A nanobody against a DUF1320 domain-containing protein

A phenylalanine sits on a helix, right beside a glycine: a large ring next to no side chain at all. That is the landmark of our site on a DUF1320 domain-containing protein from Rhodobacterales.

Here is the target: MDYTSQQELETRYGRRLLVDLTDRSDEPTGVIDAAIVSAAITSAQALVDGFLANHYALPLAEVPDLVAKVTRALVIYELHIYDAPEKIAAEEKKARETLKGIGEGKIRLPIAGVEPAEKPENDVRFTKRERPMSADSMKSYI

And here is the starting nanobody: QVQLVESGGGLVQAGGSLRLSCAASGSISRFNLVGWYRQAPGKQRELVAAIYRSGTTNYADSVKGRFTLSRDNAKNTVYLQMNSLKPEDTAVYYCNVVLSEEYWGQGTQVTVSS

Modelled complex:
Amino acid sequence: MDYTSQQELETRYGRRLLVDLTDRSDEPTGVIDAAIVSAAITSAQALVDGFLANHYALPLAEVPDLVAKVTRALVIYELHIYDAPEKIAAEEKKARETLKGIGEGKIRLPIAGVEPAEKPENDVRFTKRERPMSADSMKSYI
Amino acid sequence: QVQLVESGGGLVQAGGSLRLSCAASGSISRFNLVGWYRQAPGKQRELVAAIYRSGTTNYADSVKGRFTLSRDNAKNTVYLQMNSLKPEDTAVYYCNVVLSEEYWGQGTQVTVSS
């Protein structure tokens, strides 16, 4: 599942900017190079997934707005192969700070199953007490 | 703080092979993502290959079938085996790991001559 799209990038940053950033041939075509955009999205999503995987099962069932926003900020910054404008660089820095907060568990995403499949070992299973019907450990109660 | 040291870059002729290594200062089995990116002059940085904690791999289409990512948890090292190299593979290759923070190596140059 893609966290953003060329169309979302066009909506956020404008078609002209994307042409300027991606039309890199010796003879300008006047159109957005979709392969360059796609590669940037793939690269940014791999990095974003690295931060998400600490607390969320992948692939995501749906893409929260915050994930799409940070992904777009990373993509547009990456497309600036030369110096990026200060505002674009600042948005990318904020996006990386947000990703760090997600990876540290300080920012929680509104996704079903807040705790991901990767769980710390927890003795809900070392199971000090058993029941067939006992109160212990098999805590579905929370 | 994690330190990453890349090695194995160099000059090679088209069709040749190189193996990049990335040695980490901590256990690589803990990272959610371990992988390689590359950047050539005048081009954006792009993903080459990544492996997630789950064991799932992700390769760029341009390298599928030619490059193989692997990890040796006992040595805390990630490898990128690069076969059938093309001039288009010329770039600085960066090792990258992610947990709650991201860490990057300094990069190693790969140059593929025609």
């Amino acid at each position: 599942m893609d966290y953003t799209s060329q169309q979302e990038l066009e909506t956020r940053y404008g078609r002209r900017l994307l042409v300027d950033l991606t039309d890199r041939s010796d003879e300008p075509t006047g159109v957005i190079d979709a392969a360059i955009v796609s590669a940037a999205i793939t690269s940014a999503q791999a990095l974003v997934d690295g931060f998400l995987a600490n607390h969320y099962a992948l692939p995501l069932a749906e893409v929260p707005d915050l994930v799409a926003k940070v992904t777009r900020a990373l993509v547009i910054y990456e497309l600036h192969i030369y110096d990026a404008p200060e505002k674009i660089a600042a948005e990318e820095k904020k996006a990386r700070e947000t990703l760090k907060g997600i990876g540290e568990g300080k920012i929680r995403l509104p996704i079903a199953g807040v705790e991901p499949a990767e769980k710390p070992e927890n003795d809900v299973r070392f199971t000090k007490r058993e029941r067939p019907m006992s109160a212990d450990s098999m805590k579905s109660y929370i | 703080q994690v330190q990453l040291v890349e090695s194995g870059g160099g000059l090679v002729q088209a069709g040749g092979s190189l193996r990049l290594s990335c040695a980490a200062s901590g256990s690589i089995s803990r990272f959610n993502l371990v992988g390689w990116y590359r950047q050539a002059p005048g081009k954006q940085r792009e993903l080459v290959a990544a492996i997630y904690r789950s064991g799932t791999t992700n390769y760029a289409d341009s390298v599928k079938g030619r490059f193989t990512l692997s990890r040796d948890n006992a040595k805390n090292t990630v490898y990128l085996q690069m076969n059938s190299l093309k001039p288009e593979d010329t770039a600085v290759y960066y090792c990258n790991v992610v947990l709650s923070e991201e860490y990057w190596g300094q990069g190693t140059q790969v140059t593929v001559s025609s």

Nothing here is measured in a lab; every structure is computed, and every effect is judged from a predicted interface. Numbering is sequential along each chain, with no antibody scheme. Each trial changes the best binder so far, which I call the template.

Trial 1 makes Thr56→Ser in CDR2 and Leu99→Gly in CDR3. The threonine has no steady contact, and the leucine only grazes target Gly50, Phe51 and Asn54. Benchmarked against the template, the variant ranks lower for predicted binding. No reliable pose emerges, perhaps because glycine loosens the loop, and we keep the template.

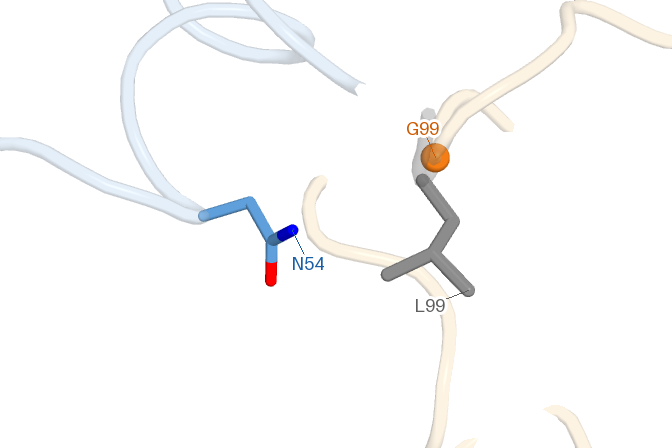
Leu99→Gly near target Asn54, with the old side chain gray, the new one orange and target residues blue. Here and below, any dashes link polar atoms that lie close in one sampled model; the discussion ignores those that don't recur across predictions.

Trial 2 pairs Leu33→Ile in CDR1 with Tyr52→Val in CDR2. The old residues rest on target Gly50 and Asp49, respectively. Predicted binding strength is far below the template's. The model cannot place this binder with confidence; either β-branched replacement may fit the helix poorly.

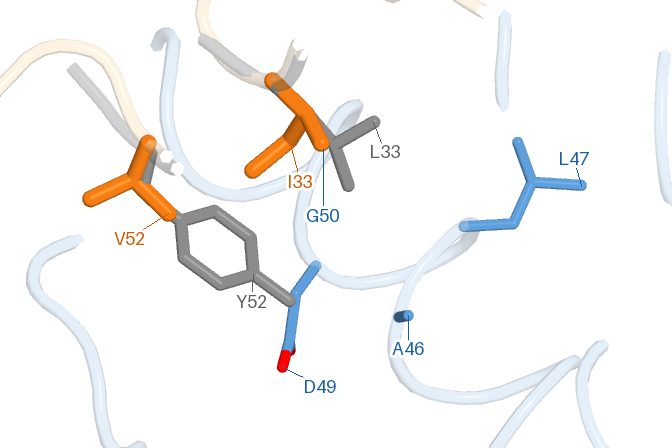
Tyr52→Val and Leu33→Ile, overlaid on the earlier pose, with target Ala46, Leu47, Asp49 and Gly50.

Trial 3 combines Leu33→Asn, again over target Gly50, with Ser100→Trp, where the CDR3 serine touches target Glu104. The modelled grip is much looser than before. With no dependable pose, we can only suspect lost hydrophobic cover at 33 or crowding at 100.

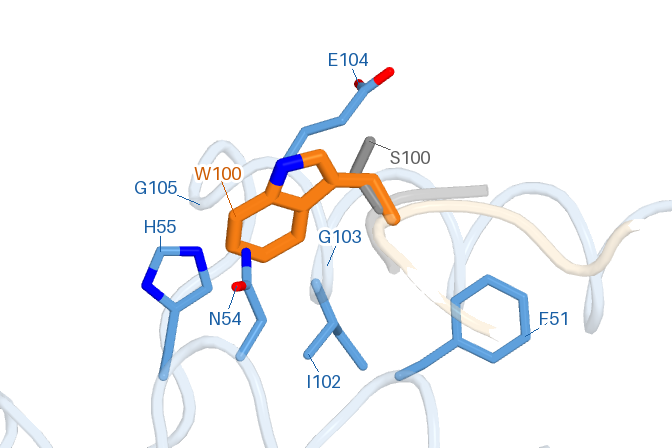
Ser100→Trp, overlaid on the earlier pose, with target Phe51, Asn54 and Glu104.

Trial 4 makes Asn32→Asp and Leu99→Phe. While the leucine only skims the target, the CDR1 asparagine hydrogen-bonds to target Gly50's backbone and lies against Gly50, Ala53 and Asn54. The computed verdict is sharply reduced binding. The pose is uncertain. Aspartate lacks asparagine's hydrogen-bond donor, which may matter, but so may the new ring.

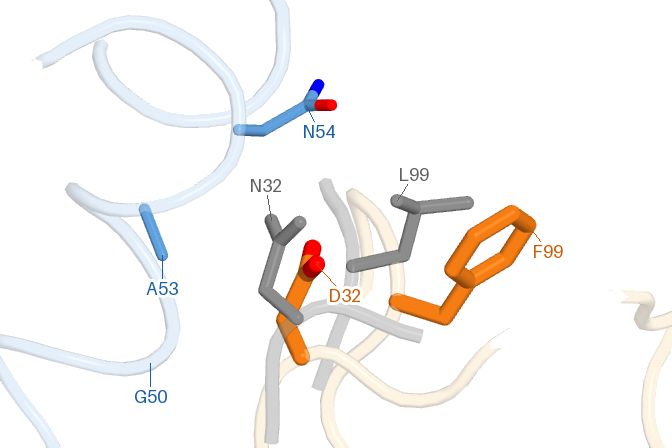
Asn32→Asp and Leu99→Phe with target Gly50, Ala53 and Asn54.

Trial 5 makes Arg30→Ser in CDR1 and Thr57→Leu in CDR2, where neither residue steadily touches the target. With these changes, affinity is predicted to increase. The new residues make no steady contact either, so the interface offers no explanation. Both go into the template.

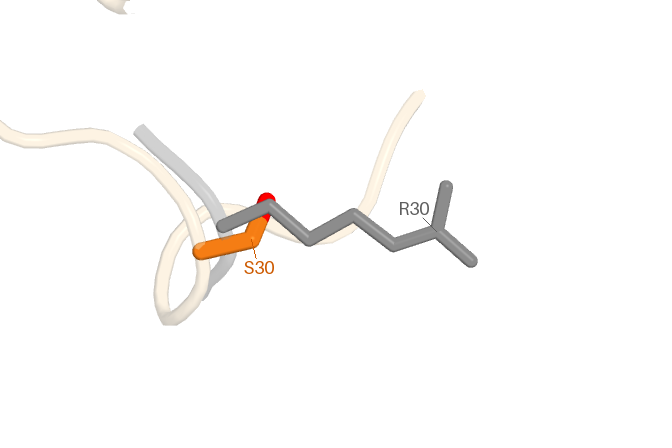
Arg30→Ser, with no target residue close enough to draw.

Trial 6 joins Ser54→Ala, at a CDR2 position without steady contact, to Leu99→Ile, at the glancing CDR3 contact. In the modelled complex, this pair is strongly affinity-reducing. No convincing pose appears. Leu99 may help shape its loop, though the alanine could also be responsible.

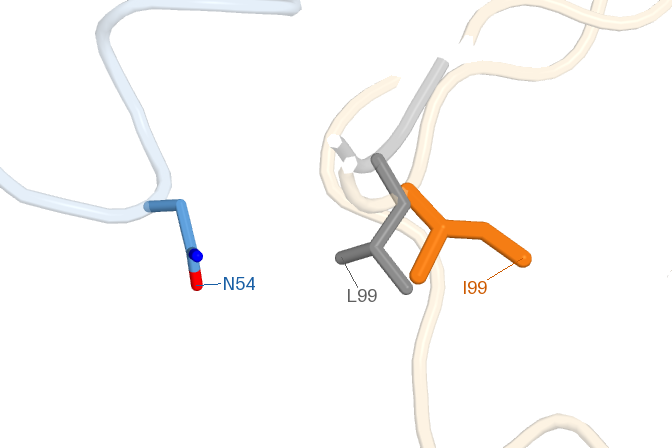
Leu99→Ile near target Asn54.

Trial 7 makes Ser54→Gly and Ser100→Asp. Of the two serines, only the second has a steady partner, target Glu104. Against the template, predicted binding ranks far lower. The placement is unreliable, and repulsion between the aspartate and that glutamate is one plausible cause.

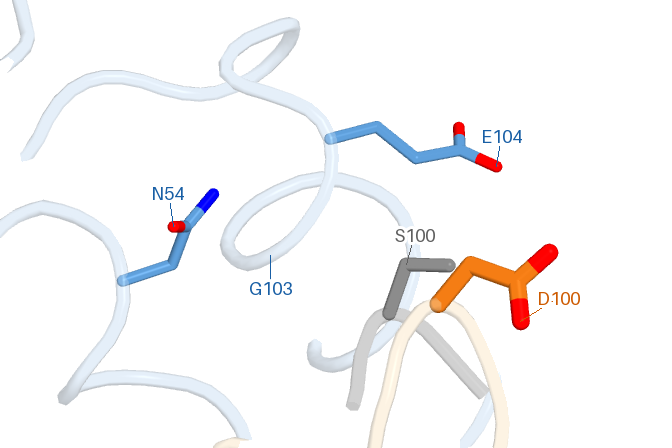
Ser100→Asp with target Asn54, Gly103 and Glu104.

Trial 8 is Asn32→Leu alone, replacing the residue that hydrogen-bonds to target Gly50. Binding strength seems far lower than the template's in the prediction, and no pose is trustworthy. Leucine is similar in size but nonpolar, so I infer that the neutral amide matters here.

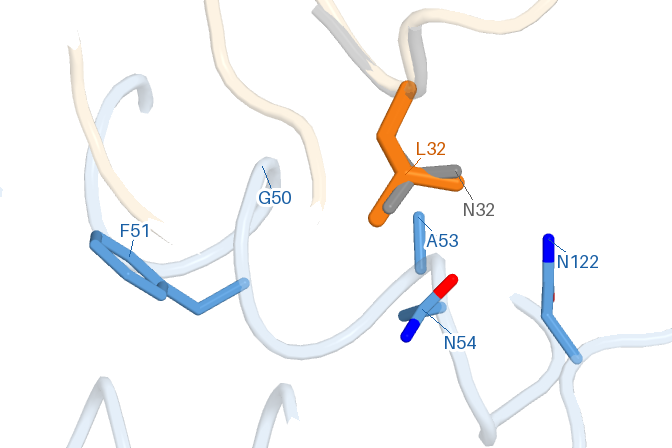
Asn32→Leu, overlaid on the earlier pose, with target Gly50, Phe51, Ala53 and Asn54.

Trial 9 brings Ser54→Asn and Val98→Pro. The serine has no steady partner, while the CDR3 valine sits on target Gly50 and Phe51. The predicted grip loosens greatly. The model settles on no pose, possibly because proline distorts the backbone at this central contact.

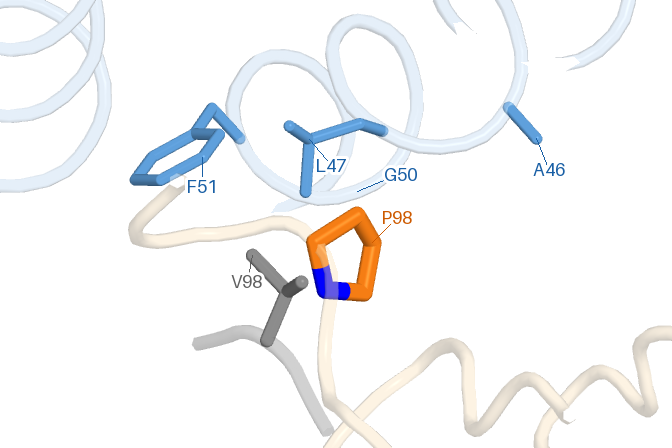
Val98→Pro, overlaid on the earlier pose, with target Leu47, Gly50 and Phe51.

Trial 10 makes Asn32→Lys, at the hydrogen bond to target Gly50, and Glu101→Leu. That CDR3 glutamate forms a salt bridge with target Lys100 but also lies near target Glu104. The verdict is much weaker predicted binding. There is no credible pose; losing either the amide or the acid could account for it.

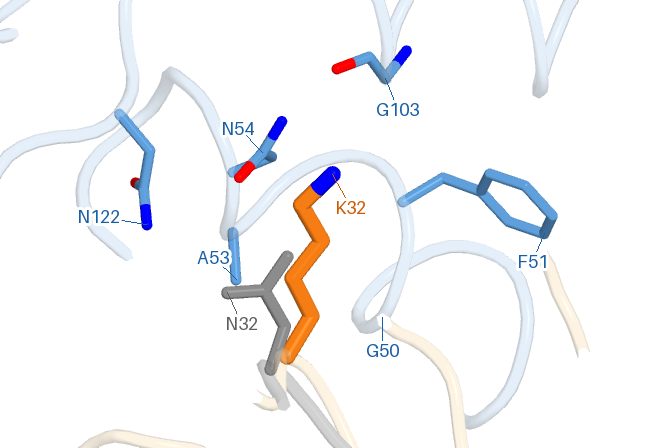
Asn32→Lys, overlaid on the earlier pose, with target Gly50, Ala53 and Asn54.

Trial 11 is Glu101→Asp alone, shortening the acid between target Lys100 and Glu104. Affinity is expected to rise. The aspartate keeps the packing and salt bridge with Lys100, and the close approach to Glu104 disappears. It probably preserves the attraction while easing the repulsion, and it joins the template.

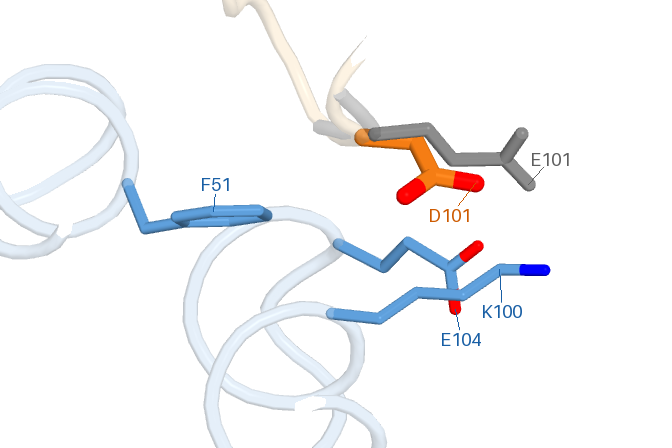
Glu101→Asp with target Phe51, Lys100 and Glu104.

Trial 12 makes Val98→Ser, over target Gly50 and Phe51, and Asp101→Tyr, opposite target Lys100. For the computed complex, these are heavily affinity-reducing changes. No firm pose results, plausibly because a hydrophobic contact and a charge pair go together.

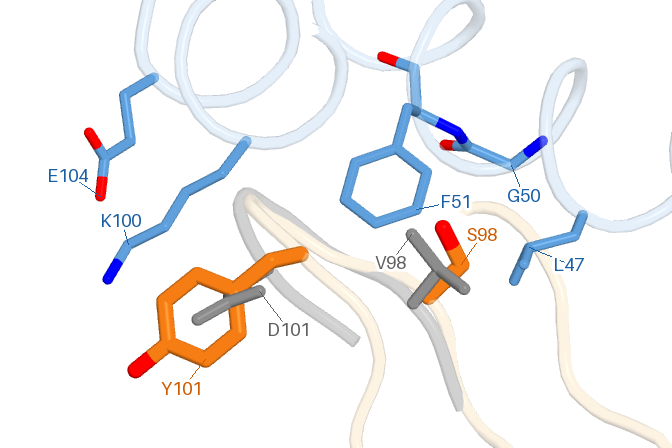
Val98→Ser and Asp101→Tyr, overlaid on the earlier pose, with target Gly50, Phe51 and Lys100.

Trial 13 makes Tyr52→Leu and Asp101→Leu. In this template the tyrosine hydrogen-bonds to target Ala46's backbone and leans on Asp49, while the aspartate pairs with target Lys100. The variant ranks far below the template for predicted binding. Its position is unresolved, and leucine can supply neither polar interaction, which may be why.

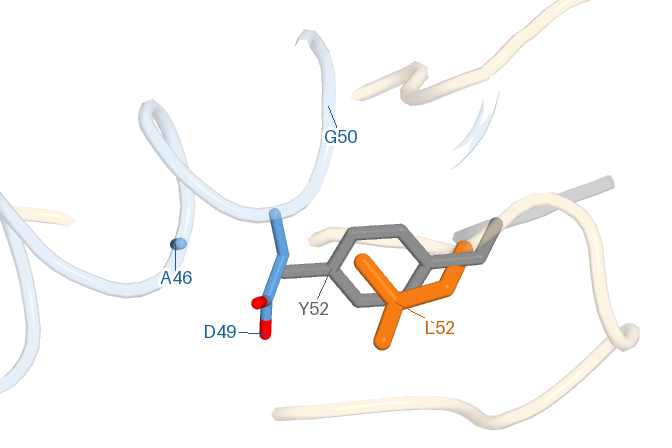
Tyr52→Leu, overlaid on the earlier pose, with target Ala46, Asp49 and Gly50.

Trial 14 is Glu102→Ile alone. This CDR3 glutamate lies against target Phe51 and forms a salt bridge with target Arg96. Computed binding strength falls far below the template's. The binder adopts a different pose, with the isoleucine on target Ser43, Ala46 and Leu47. Apparently it offers nothing to replace the hold on Arg96.

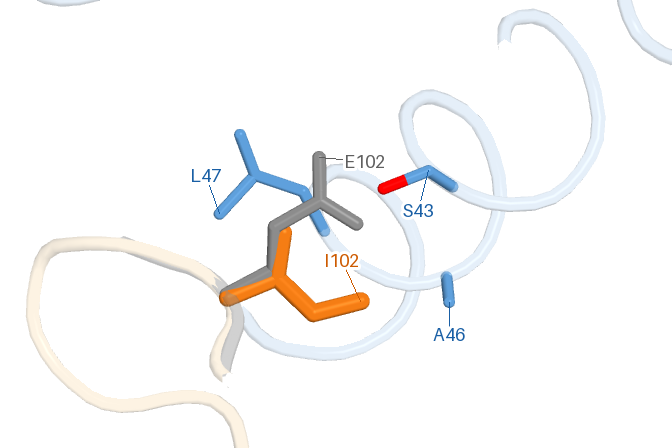
Glu102→Ile with target Ser43, Ala46 and Leu47, the old binder overlaid on the new pose.

Trial 15 makes Tyr52→Ala, removing the ring at target Ala46 and Asp49, and Asp101→Glu, opposite target Lys100. The modelled grip is far looser. The pose shifts, putting the alanine on target Ala53 and the glutamate with target Arg96. Earlier templates tolerate Glu101, so the missing tyrosine is the likelier cause.

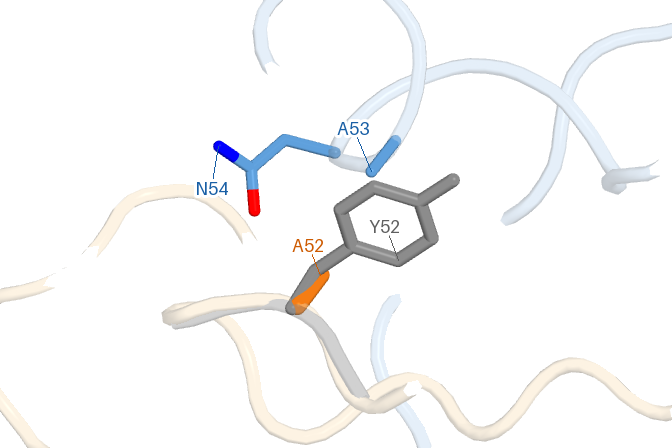
Tyr52→Ala with target Ala53 and Asn54, the old binder overlaid on the new pose.

Trial 16 makes Leu99→Gln and Glu102→Trp. The leucine brushes target Gly50 and Asn54, and the glutamate engages target Phe51 and Arg96. The predicted verdict is greatly reduced binding. Without a secure pose we cannot separate the two changes, and the template stands.

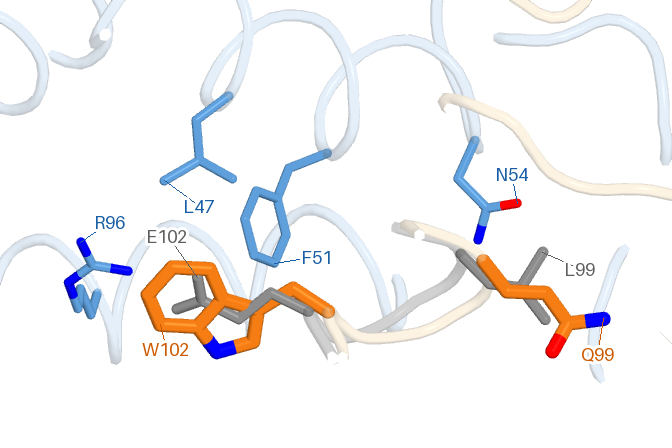
Glu102→Trp and Leu99→Gln, overlaid on the earlier pose, with target Leu47, Phe51, Asn54 and Arg96.

Trial 17 makes Phe31→Ile, at a CDR1 position without steady contact, and Glu102→Trp, again at target Phe51 and Arg96. With this pair, predicted affinity goes up, and both changes are kept. Ile31 still has no steady partner, but the tryptophan packs against target Leu47, Phe51, Leu74, Glu92 and Arg96, and its backbone hydrogen-bonds to Arg96.

Elsewhere, binder Arg45 gains a salt bridge with target Glu78, and Tyr52 reaches target Gly50. Binder Asn32 leaves target Ala53, and Asp101 now pairs with target Arg96 instead of Lys100. The broad ring probably repays the lost charge by covering hydrophobic surface, though no variant isolates it. That also casts suspicion on Gln99 in the previous trial.

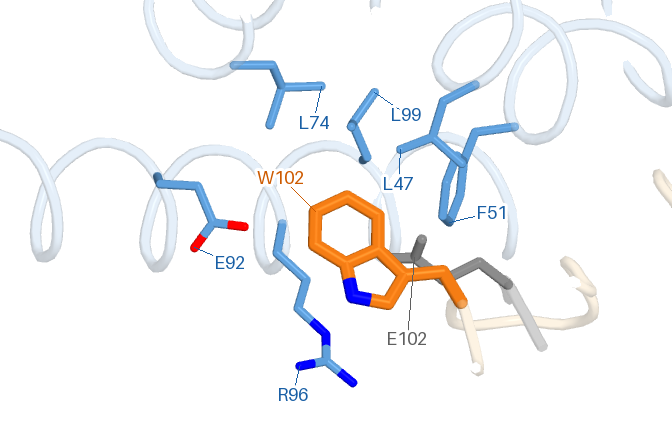
Glu102→Trp with target Leu47, Phe51, Leu74, Glu92, Arg96 and Leu99.

This design is the best overall, with a confidently modelled interface and far better predicted binding than the start. It carries Arg30→Ser, Phe31→Ile, Thr57→Leu, Glu101→Asp and Glu102→Trp.

Its sequence is: QVQLVESGGGLVQAGGSLRLSCAASGSISSINLVGWYRQAPGKQRELVAAIYRSGTLNYADSVKGRFTLSRDNAKNTVYLQMNSLKPEDTAVYYCNVVLSDWYWGQGTQVTVSS

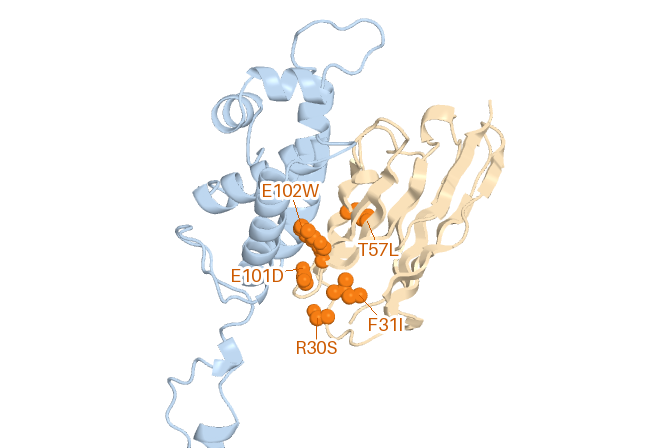
The final complex, target pale blue and binder pale orange, with side chains that differ from the start as orange spheres.

So what does this target want? The predictions favor hydrophobic cover of its Gly50 and Phe51, from binder Leu33 and Val98, with Tyr52 alongside bonding to the helix backbone. They favor a short acid at binder 101, near target Arg96 and Lys100, a small neutral residue at 100, beside target Glu104, and a large aromatic at 102, reaching target Leu47 and Leu74. The framework contributes too, though it goes untested: binder Tyr37 and Leu47 hold target Ser43, Gln44 bonds to target Arg24, and Arg45 pairs with target Glu78.

The predictions argue against leucine at binder 32, even though Asn32 has no steady contact in the final model, and against isoleucine at 102. More tentatively, since the evidence comes from paired changes, they discourage shrinking Tyr52, removing the charge at 101, or replacing Leu33, Ser54, Val98, Leu99 or Ser100.